Recognition of a Bacteroidota ribonuclease H by a minibinder

A phenylalanine stood out on one helix of ribonuclease H from Bacteroidota, its aromatic ring set among lysines and arginines. This helix and the neighboring strands formed the target site for an 80-residue minibinder. All structures, and the effect of each sequence change, were computed rather than measured.

Target sequence: MNTDRIEIYTDGSCHTQQRIGAWAALILFPTKSEVLKGVEHDTTHNRMELLSVIRAIEFVQTYQPGASLNIYSDSQYICTLPDRLPGLRQKAFLTKKGAEMQNADLVKSFLHLTENHDIEWIKVKAHQRDKSEQTTHNRFVDKLSRKLVRANTR

Starting binder sequence: DDDDVLDEDEIKVYKSIFIRNEGMPPEKAEEFLEAFKKGSKPPKGAKTYEEYKKLLMKAIKDPEDLEKFLKILWKLYFEQ

In silico complex, binder last:
């Protein structure tokens, strides 16, 4: 029972000019599904992508601590971040000029939540037209985050 | 407007939630799906819970089913 992998689909969206963003996550437990969402101001698209993952992992840790995770995202930023983390940590999350890297606060949270966790990162391709569950769930979170941005922007 | 109507992907996910989380019989969840695919416009024209409820009553006649769908949809689109 505790060997089941929990599937998580995440997405973030942002209105660039108004700097209003939204994030969404769909979490598929063996017995139920959970939808998480939020709206943020003065933010960026990649911050929303990070929040969607962070909030989803935090939720799973409360509900089923120690669960193995499959995290599905169409974001290249999210899917490549785990491989970049050792180097970012070695550089103390600083740029070559010594300033904090972009999104350092959320990247540190991402590292804290993921570094000792069994997580498989799955890139979902945006151009596939099949009706698989993976593409259905990815389109769901994409639509939810985009609808939230539109509902909160002018 | 597309934001007022649930598409096939959204309905599939919400149907699963109604069945798995709320214990709704699959045939009732399917009835919900058919109502929304026929172009019901429940969210955009309503600014209050009661206005939204009135829009959904055109598609969902059973009061208990209406309350279950209303709570899920209202929470997801109008509450944090």
């Amino acid at each position: 029972m505790n060997t089941d992998r929990i599937e998580i689909y995440t997405d973030g969206s942002c209105h660039t000019q108004q700097r209003i963003g939204a994030w969404a996550a769909l979490i598929l437990f063996p017995t139920k599904s959970e939808v998480l969402k939020g709206v943020e101001h003065d933010t960026t698209h990649n911050r929303m992508e990070l929040l969607s993952v962070i909030r989803a992992i935090e939720f799973v840790q409360t509900y089923q601590p120690g669960a193995s995770l499959n995290i599905y995202s169409d974001s290249q930023y999210i899917c490549t971040l785990p491989d970049r983390l050792p180097g970012l940590r070695q550089k103390a999350f600083l740029t070559k000029k010594g300033a904090e890297m972009q999104n350092a606060d959320l990247v540190k949270s991402f590292l804290h939540l993921t570094e000792n966790h069994d997580i498989e990162w799955i890139k979902v391709k945006a151009h596939q037209r099949d009706k698989s569950e993976q593409t259905t769930h990815n389109r769901f979170v994409d639509k939810l985050s985009r609808k939230l941005v539109r509902a909160n922007t002018r | 407007d597309d934001d007022d109507v649930l598409d096939e992907d959204e309905i599939k996910v919400y149907k699963s939630i109604f069945i798995r989380n709320e214990g709704m019989p699959p045939e009732k969840a399917e009835e919900f799906l058919e109502a929304f695919k026929k172009g019901s416009k429940p969210p955009k024209g309503a600014k209050t819970y009661e206005e939204y409820k009135k829009l959904l009553m055109k598609a969902i006649k059973d009061p208990e089913d209406l309350e279950k769908f209303l709570k899920i949809l209202w929470k997801l689109y109008f509450e944090q």

In the starting design, V13 and Y14 of the binder's first helix lay against that phenylalanine, target F140. Binder D3, D7, D9 and E10 formed salt bridges with a basic patch comprising target R139, K143, K147 and R150. Binder R20 and N21 engaged target residues F29 to S33, while the end of the binder's fourth helix met target V35 and K37. Each set of binder substitutions was made on the best design so far, called the working design.

Predicted binding after E10Y+R20T+Q80E moved downward relative to the starting design. Y10 lay against target F140 and K143 but gave up the salt bridge to K147. The short T20 only grazed the target, losing arginine's hydrogen bonds to F29, P30 and S33. Backbone bonds to target K37 also disappeared, so several losses could have contributed.

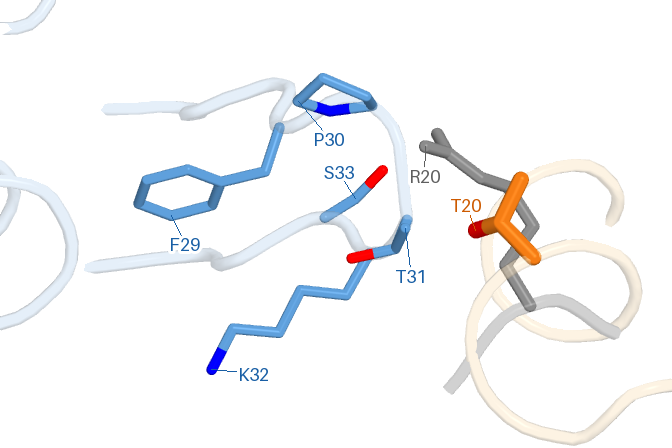
Binder R20T beside target F29 to S33, with the old side chain in gray, the new one in orange and target residues in blue. In every panel, a dashed line is a polar contact in that particular model; only those that persist from model to model count as bonds in the text.

Against the working design, D7E+I17L was predicted to give a poorer binder. L17, in the first helix, made closer contact with target S33 and V35, but E7, in the opening loop, lost the salt bridge to target K143. Since the charge was unchanged, the placement of the carboxylate may have mattered.

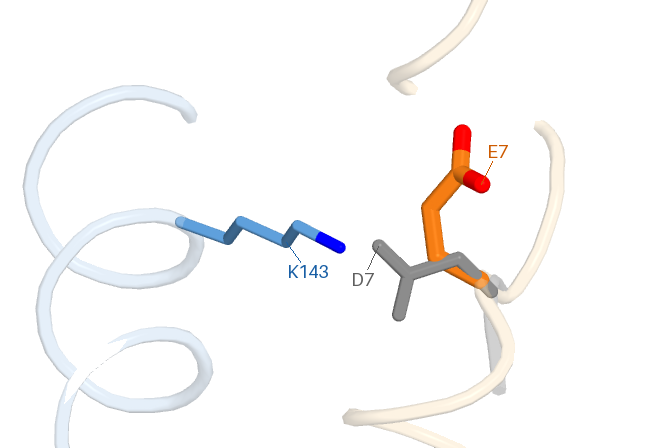
Binder D7E beside target K143.

Judged against the working design, D3E+Y77R conferred improved predicted binding, and both substitutions were carried forward. E3 kept the salt bridge to target R150 and now rested against that residue instead of K147. R77, in the fourth helix, placed a positive charge near target K147, which did not explain a gain. The benefit may have come partly from new hydrogen bonds elsewhere, between binder D9 and target T136 and between the binder's L76 backbone and target K37.

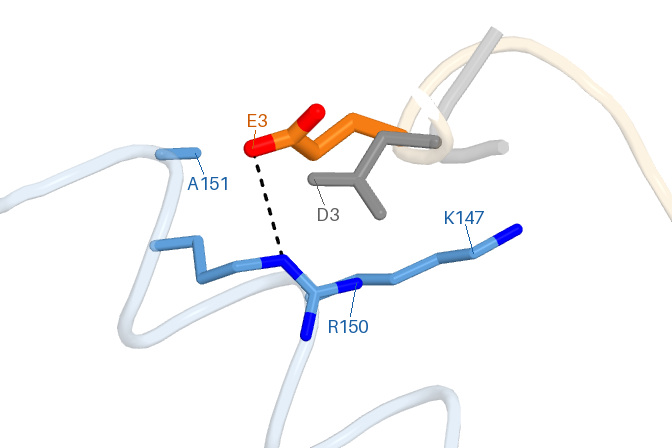
Binder D3E with target K147, R150 and A151.

After D7N+V13R, modelled binding moved sharply downward from the working design, and the binder could not be placed reliably. D7 had paired with target K143, and V13 had sat against target L26 and F140. Removing an acid and pushing a long, charged side chain into a hydrophobic patch were both plausible causes.

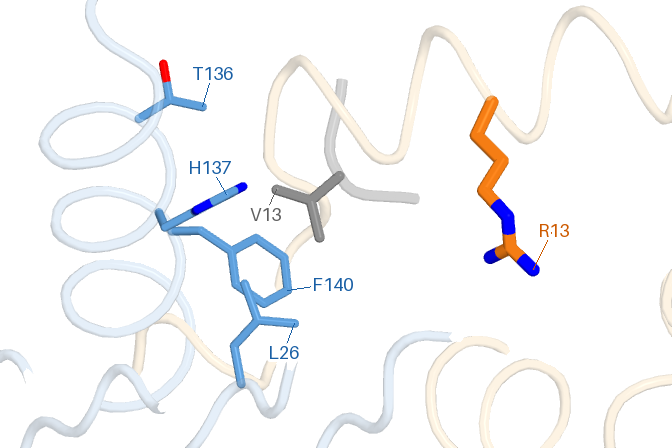
Binder V13R laid onto the earlier design's pose, with target L26, T136, H137 and F140.

Compared with the working design, L6W+K12S was predicted to make a far poorer binder. Both original residues were peripheral, with L6 skimming target K147 and K12 skimming T136. W6 found no stable partner and S12 remained marginal, so local contacts did not explain so large a decline. The effect may have been indirect, as the recently gained hydrogen bonds to target T136 and K37 were lost.

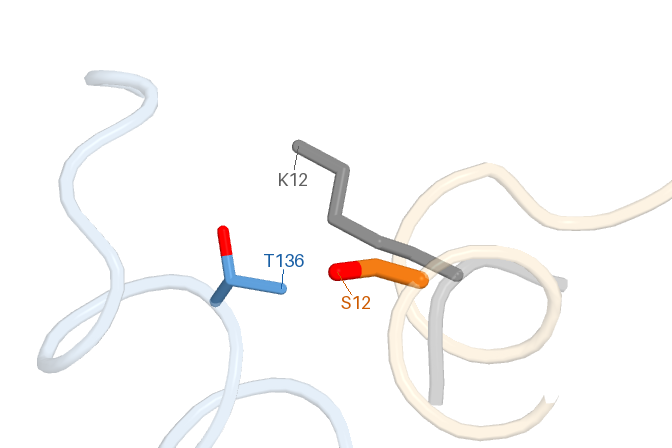
Binder K12S beside target T136.

Set against the working design, D2E+R77Y conferred diminished binding in the model. E2 lost a glancing contact with target K147, and the restored Y77 lay against that lysine. Although this removed a like-charge pairing, binder D9 lost its hydrogen bond to target T136 and binder E10 drew away from K143. The result hinted that R77 was useful, though the accompanying D2E left this uncertain.

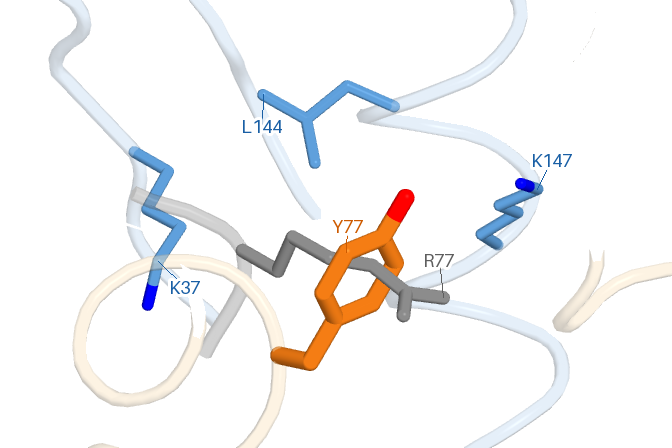
Binder R77Y with target K37, L144 and K147.

With D9E+L76H+E79N, computed binding fell far below that of the working design. E9 preserved the salt bridges to target R139 and K143 but not the hydrogen bond to T136. H76 still touched target V35, yet positions 76 and 79 both lost their backbone bonds to target K37. Charge pairing alone appeared insufficient to maintain the interface.

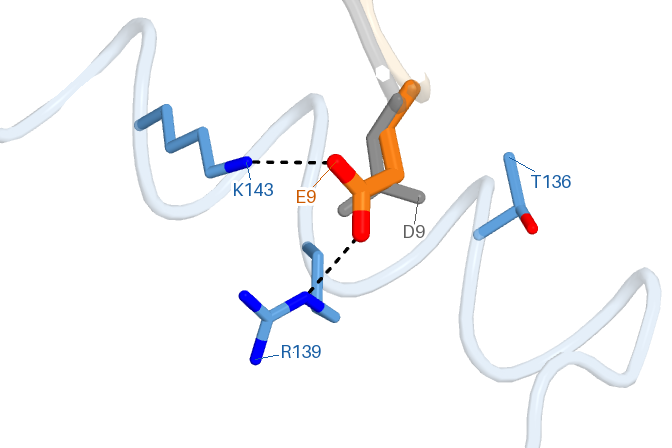
Binder D9E with target T136, R139 and K143.

Against the working design, E3Q+D9K+R20T was expected to leave a much poorer binder, and no dependable arrangement of the complex emerged. The substitutions neutralized the partner of target R150, reversed the charge facing R139 and K143, and removed the arginine that reached the backbone of F29 and P30. Any of these could have been costly.

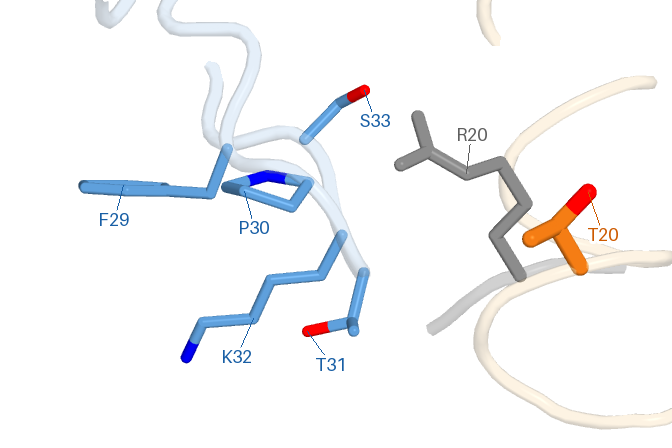
Binder R20T laid onto the earlier design's pose, with target F29 to S33.

Judged against the working design, D2P+E10D+V13R conferred greatly diminished predicted binding. The binder's position became uncertain, leaving only the old contacts as evidence. E10 had reached across target F140 and K143 to pair with K147, perhaps too far for aspartate. Arginine again replaced the valine facing target L26 and F140, consistent with that patch disfavoring charge.

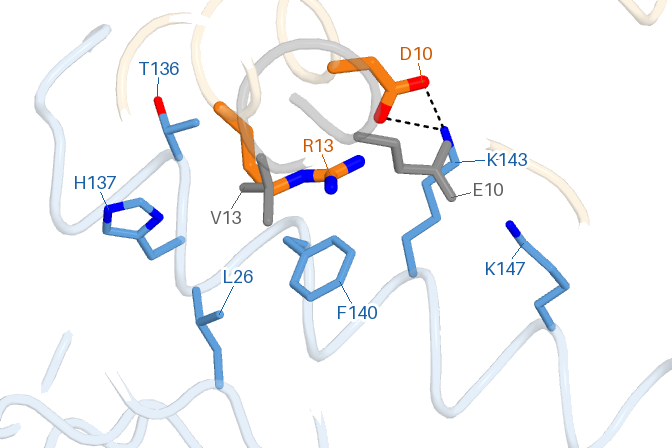
Binder V13R and E10D with target L26, F140, K143 and K147.

Modelled binding after E10N+R20N+N21L moved steeply downward relative to the working design, with no well-defined complex. N10 lacked the charge that had paired with target K147, and N20 lacked arginine's reach. The leucine side chain could not replace the hydrogen bond from binder N21 to the target's S33 backbone. Both ends of the first helix had probably lost their hold.

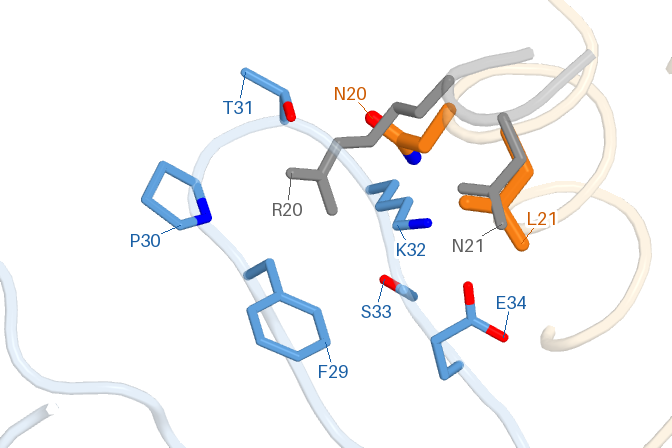
Binder R20N and N21L laid onto the earlier design's pose, with target F29 to E34.

Relative to the working design, N21I+I72K+E79N was predicted to yield a far poorer binder, whose placement was unresolved. Isoleucine removed the amide that had bonded to the target's S33 backbone, and N79 altered a residue whose backbone had held target K37. I72 had made no consistent target contact, so any harm from lysine there may have arisen within the binder's own fold.

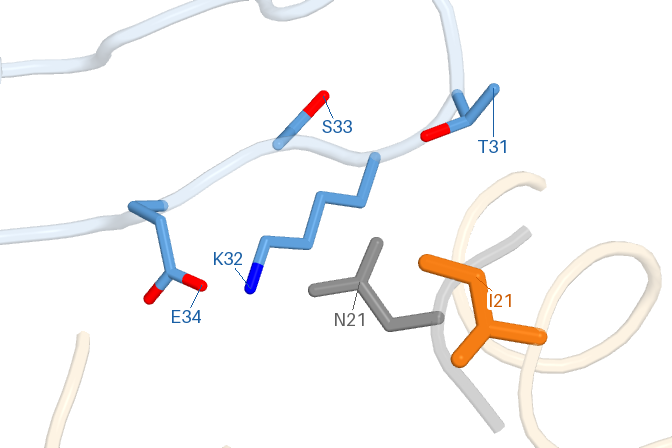
Binder N21I laid onto the earlier design's pose, with target T31 to E34.

Compared with the working design, V13I+E34K+L76I conferred improved binding in the model, and all three substitutions were kept. I13 retained the contacts with target L26 and F140 and extended to T136 and H137. I76 preserved the contacts with target V35 and K37, while K34, in the binder's second helix, had no lasting target partner. Fuller coverage of the hydrophobic patch by isoleucine's extra carbon was a reasonable explanation, although V13I was not tested alone.

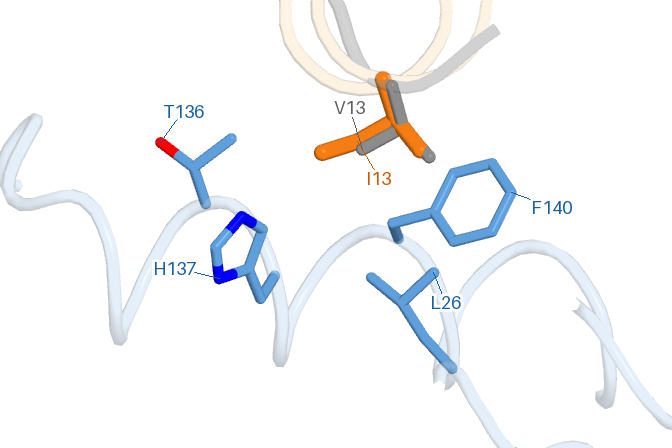
Binder V13I with target L26, T136, H137 and F140.

After I17K+R20D+N21W, predicted binding dropped far below that of the working design, and the model settled on no trustworthy orientation. K17 introduced charge near target V35. Aspartate could not donate the hydrogen bonds that R20 had made to the backbone of target F29 and P30, and tryptophan put a bulky ring where N21 had bonded to S33. Together they probably spoiled the polar fit along this segment.

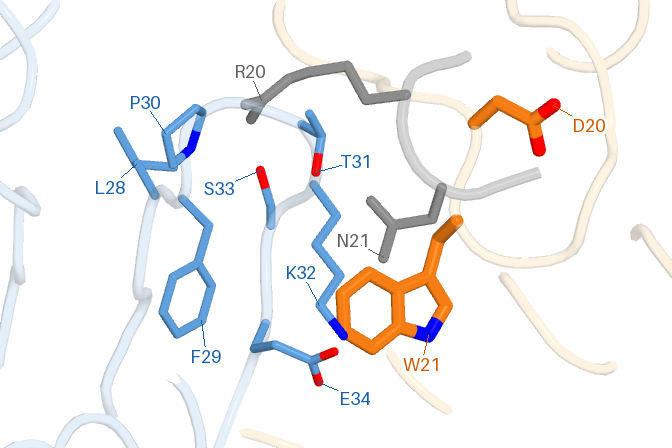
Binder R20D and N21W laid onto the earlier design's pose, with target L28 to E34.

Against the working design, S16D+G39I+G45P was predicted to give a better binder, and it became the new working design. S16 had made no steady contact, whereas D16 formed a hydrogen bond with target S33, a suitable partner for a carboxylate. I39 in the second helix and P45 in a loop stayed off the interface, though replacing glycines may have stiffened the binder. The acidic segment also rearranged, with binder D4 pairing with target K147 and binder E10 switching to K143. The gain could not be assigned to one substitution.

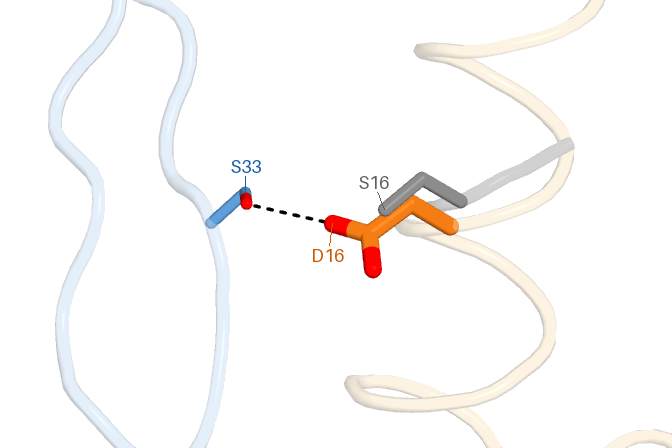
Binder S16D beside target S33.

Judged against the working design, I76V+R77E+E79N conferred diminished computed binding. V76 still met target V35, and the backbone bonds to K37 survived. E77 exchanged a like-charge approach to target K143 for a salt bridge with K147, but binder D4 and F78 lost their contacts with K147. The new pair may simply have displaced existing interactions.

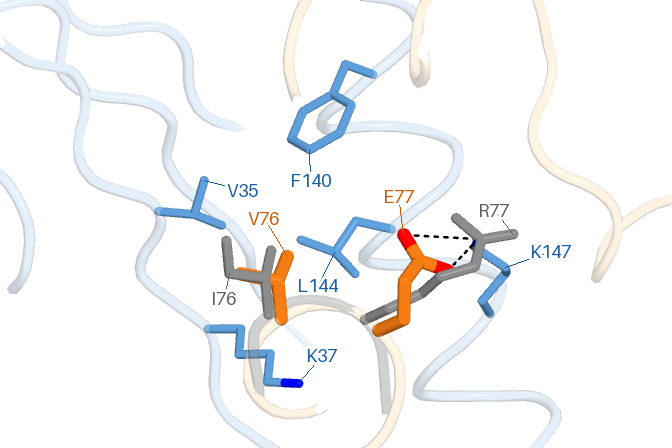
Binder I76V and R77E with target V35, K37, F140, L144 and K147.

With E8P+D9N+E10Y, predicted binding moved sharply downward from the working design, and the binder had no reliable position. The replaced acids had paired with target K131, R139 and K143, respectively. Their removal presumably weakened attraction to the basic surface, and proline may also have altered the start of the first helix.

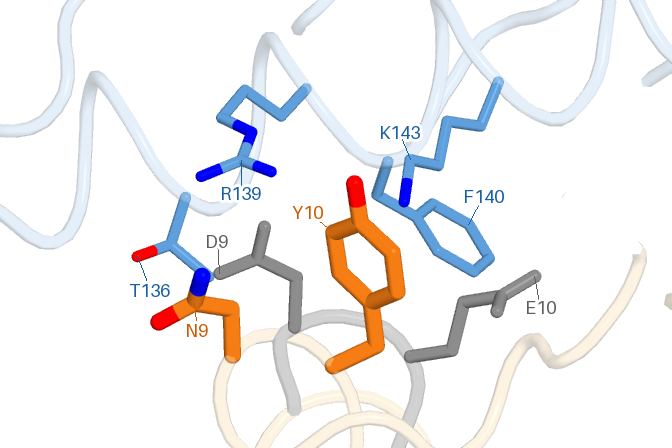
Binder E10Y and D9N with target T136, R139, F140 and K143.

Against the working design, D7R+K12R was predicted to leave a poorer binder. R7 replaced a salt bridge to target K143 with a nearby like charge. R12 gained a hydrogen bond to target T136, but binder D9 lost its own bond there and its close fit against T136 and R139. Repulsion and competition for T136 may both have contributed.

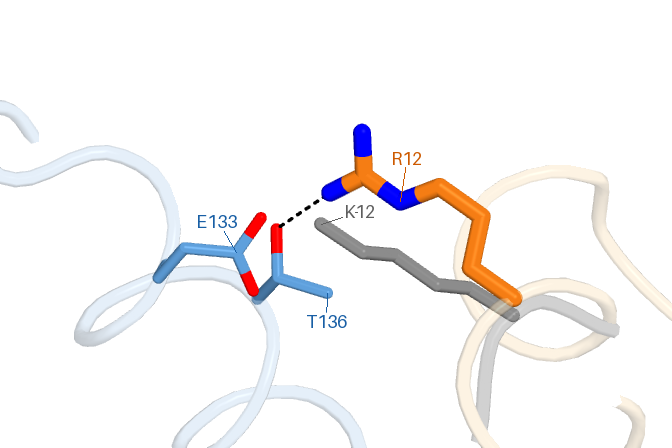
Binder K12R with target E133 and T136.

The best design overall carried D3E+V13I+S16D+E34K+G39I+G45P+L76I+Y77R. It was predicted to bind far better than the starting design, and its interface was modelled with confidence.

Final binder sequence: DDEDVLDEDEIKIYKDIFIRNEGMPPEKAEEFLKAFKKISKPPKPAKTYEEYKKLLMKAIKDPEDLEKFLKILWKIRFEQ

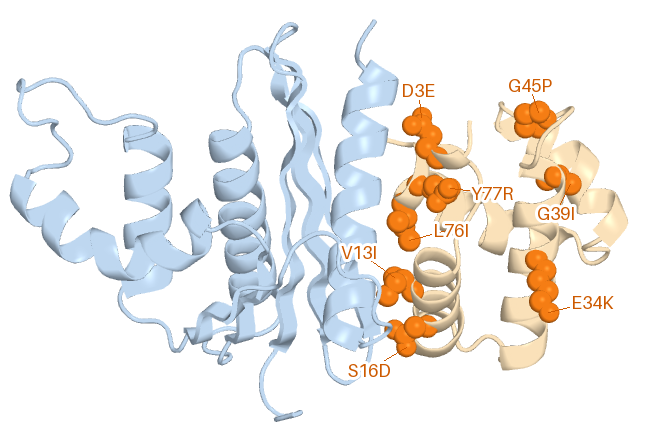
The final complex, with the target in pale blue, the binder in pale orange and side chains that differ from the start as orange spheres.

The predictions favored a hydrophobic center with acidic residues alongside it. Binder position 13 suited a branched aliphatic side chain against target L26 and F140, with isoleucine in the best design and Y14 beside it. Acids at binder positions 3, 4 and 7 to 10 matched the target's lysines and arginines, and designs that changed even the length of D7, D9 or E10 fared worse. Along target F29 to S33, the preferred design offered hydrogen-bonding side chains: an acceptor in D16, a long donor in R20 and a small amide in N21. At the binder's far end, it kept an aliphatic residue at 76 against target V35, with backbone bonds from positions 75, 76 and 79 to target K37.

The predictions disfavored designs with arginine at binder position 13, neutral or positive residues in place of the acids at 7, 9 and 10, shorter residues at 20, or hydrophobic residues at 21. A new contact was also no assurance of better predicted binding when established ones were lost. Because the substitutions always came in groups, these preferences were best supported where they recurred across several designs.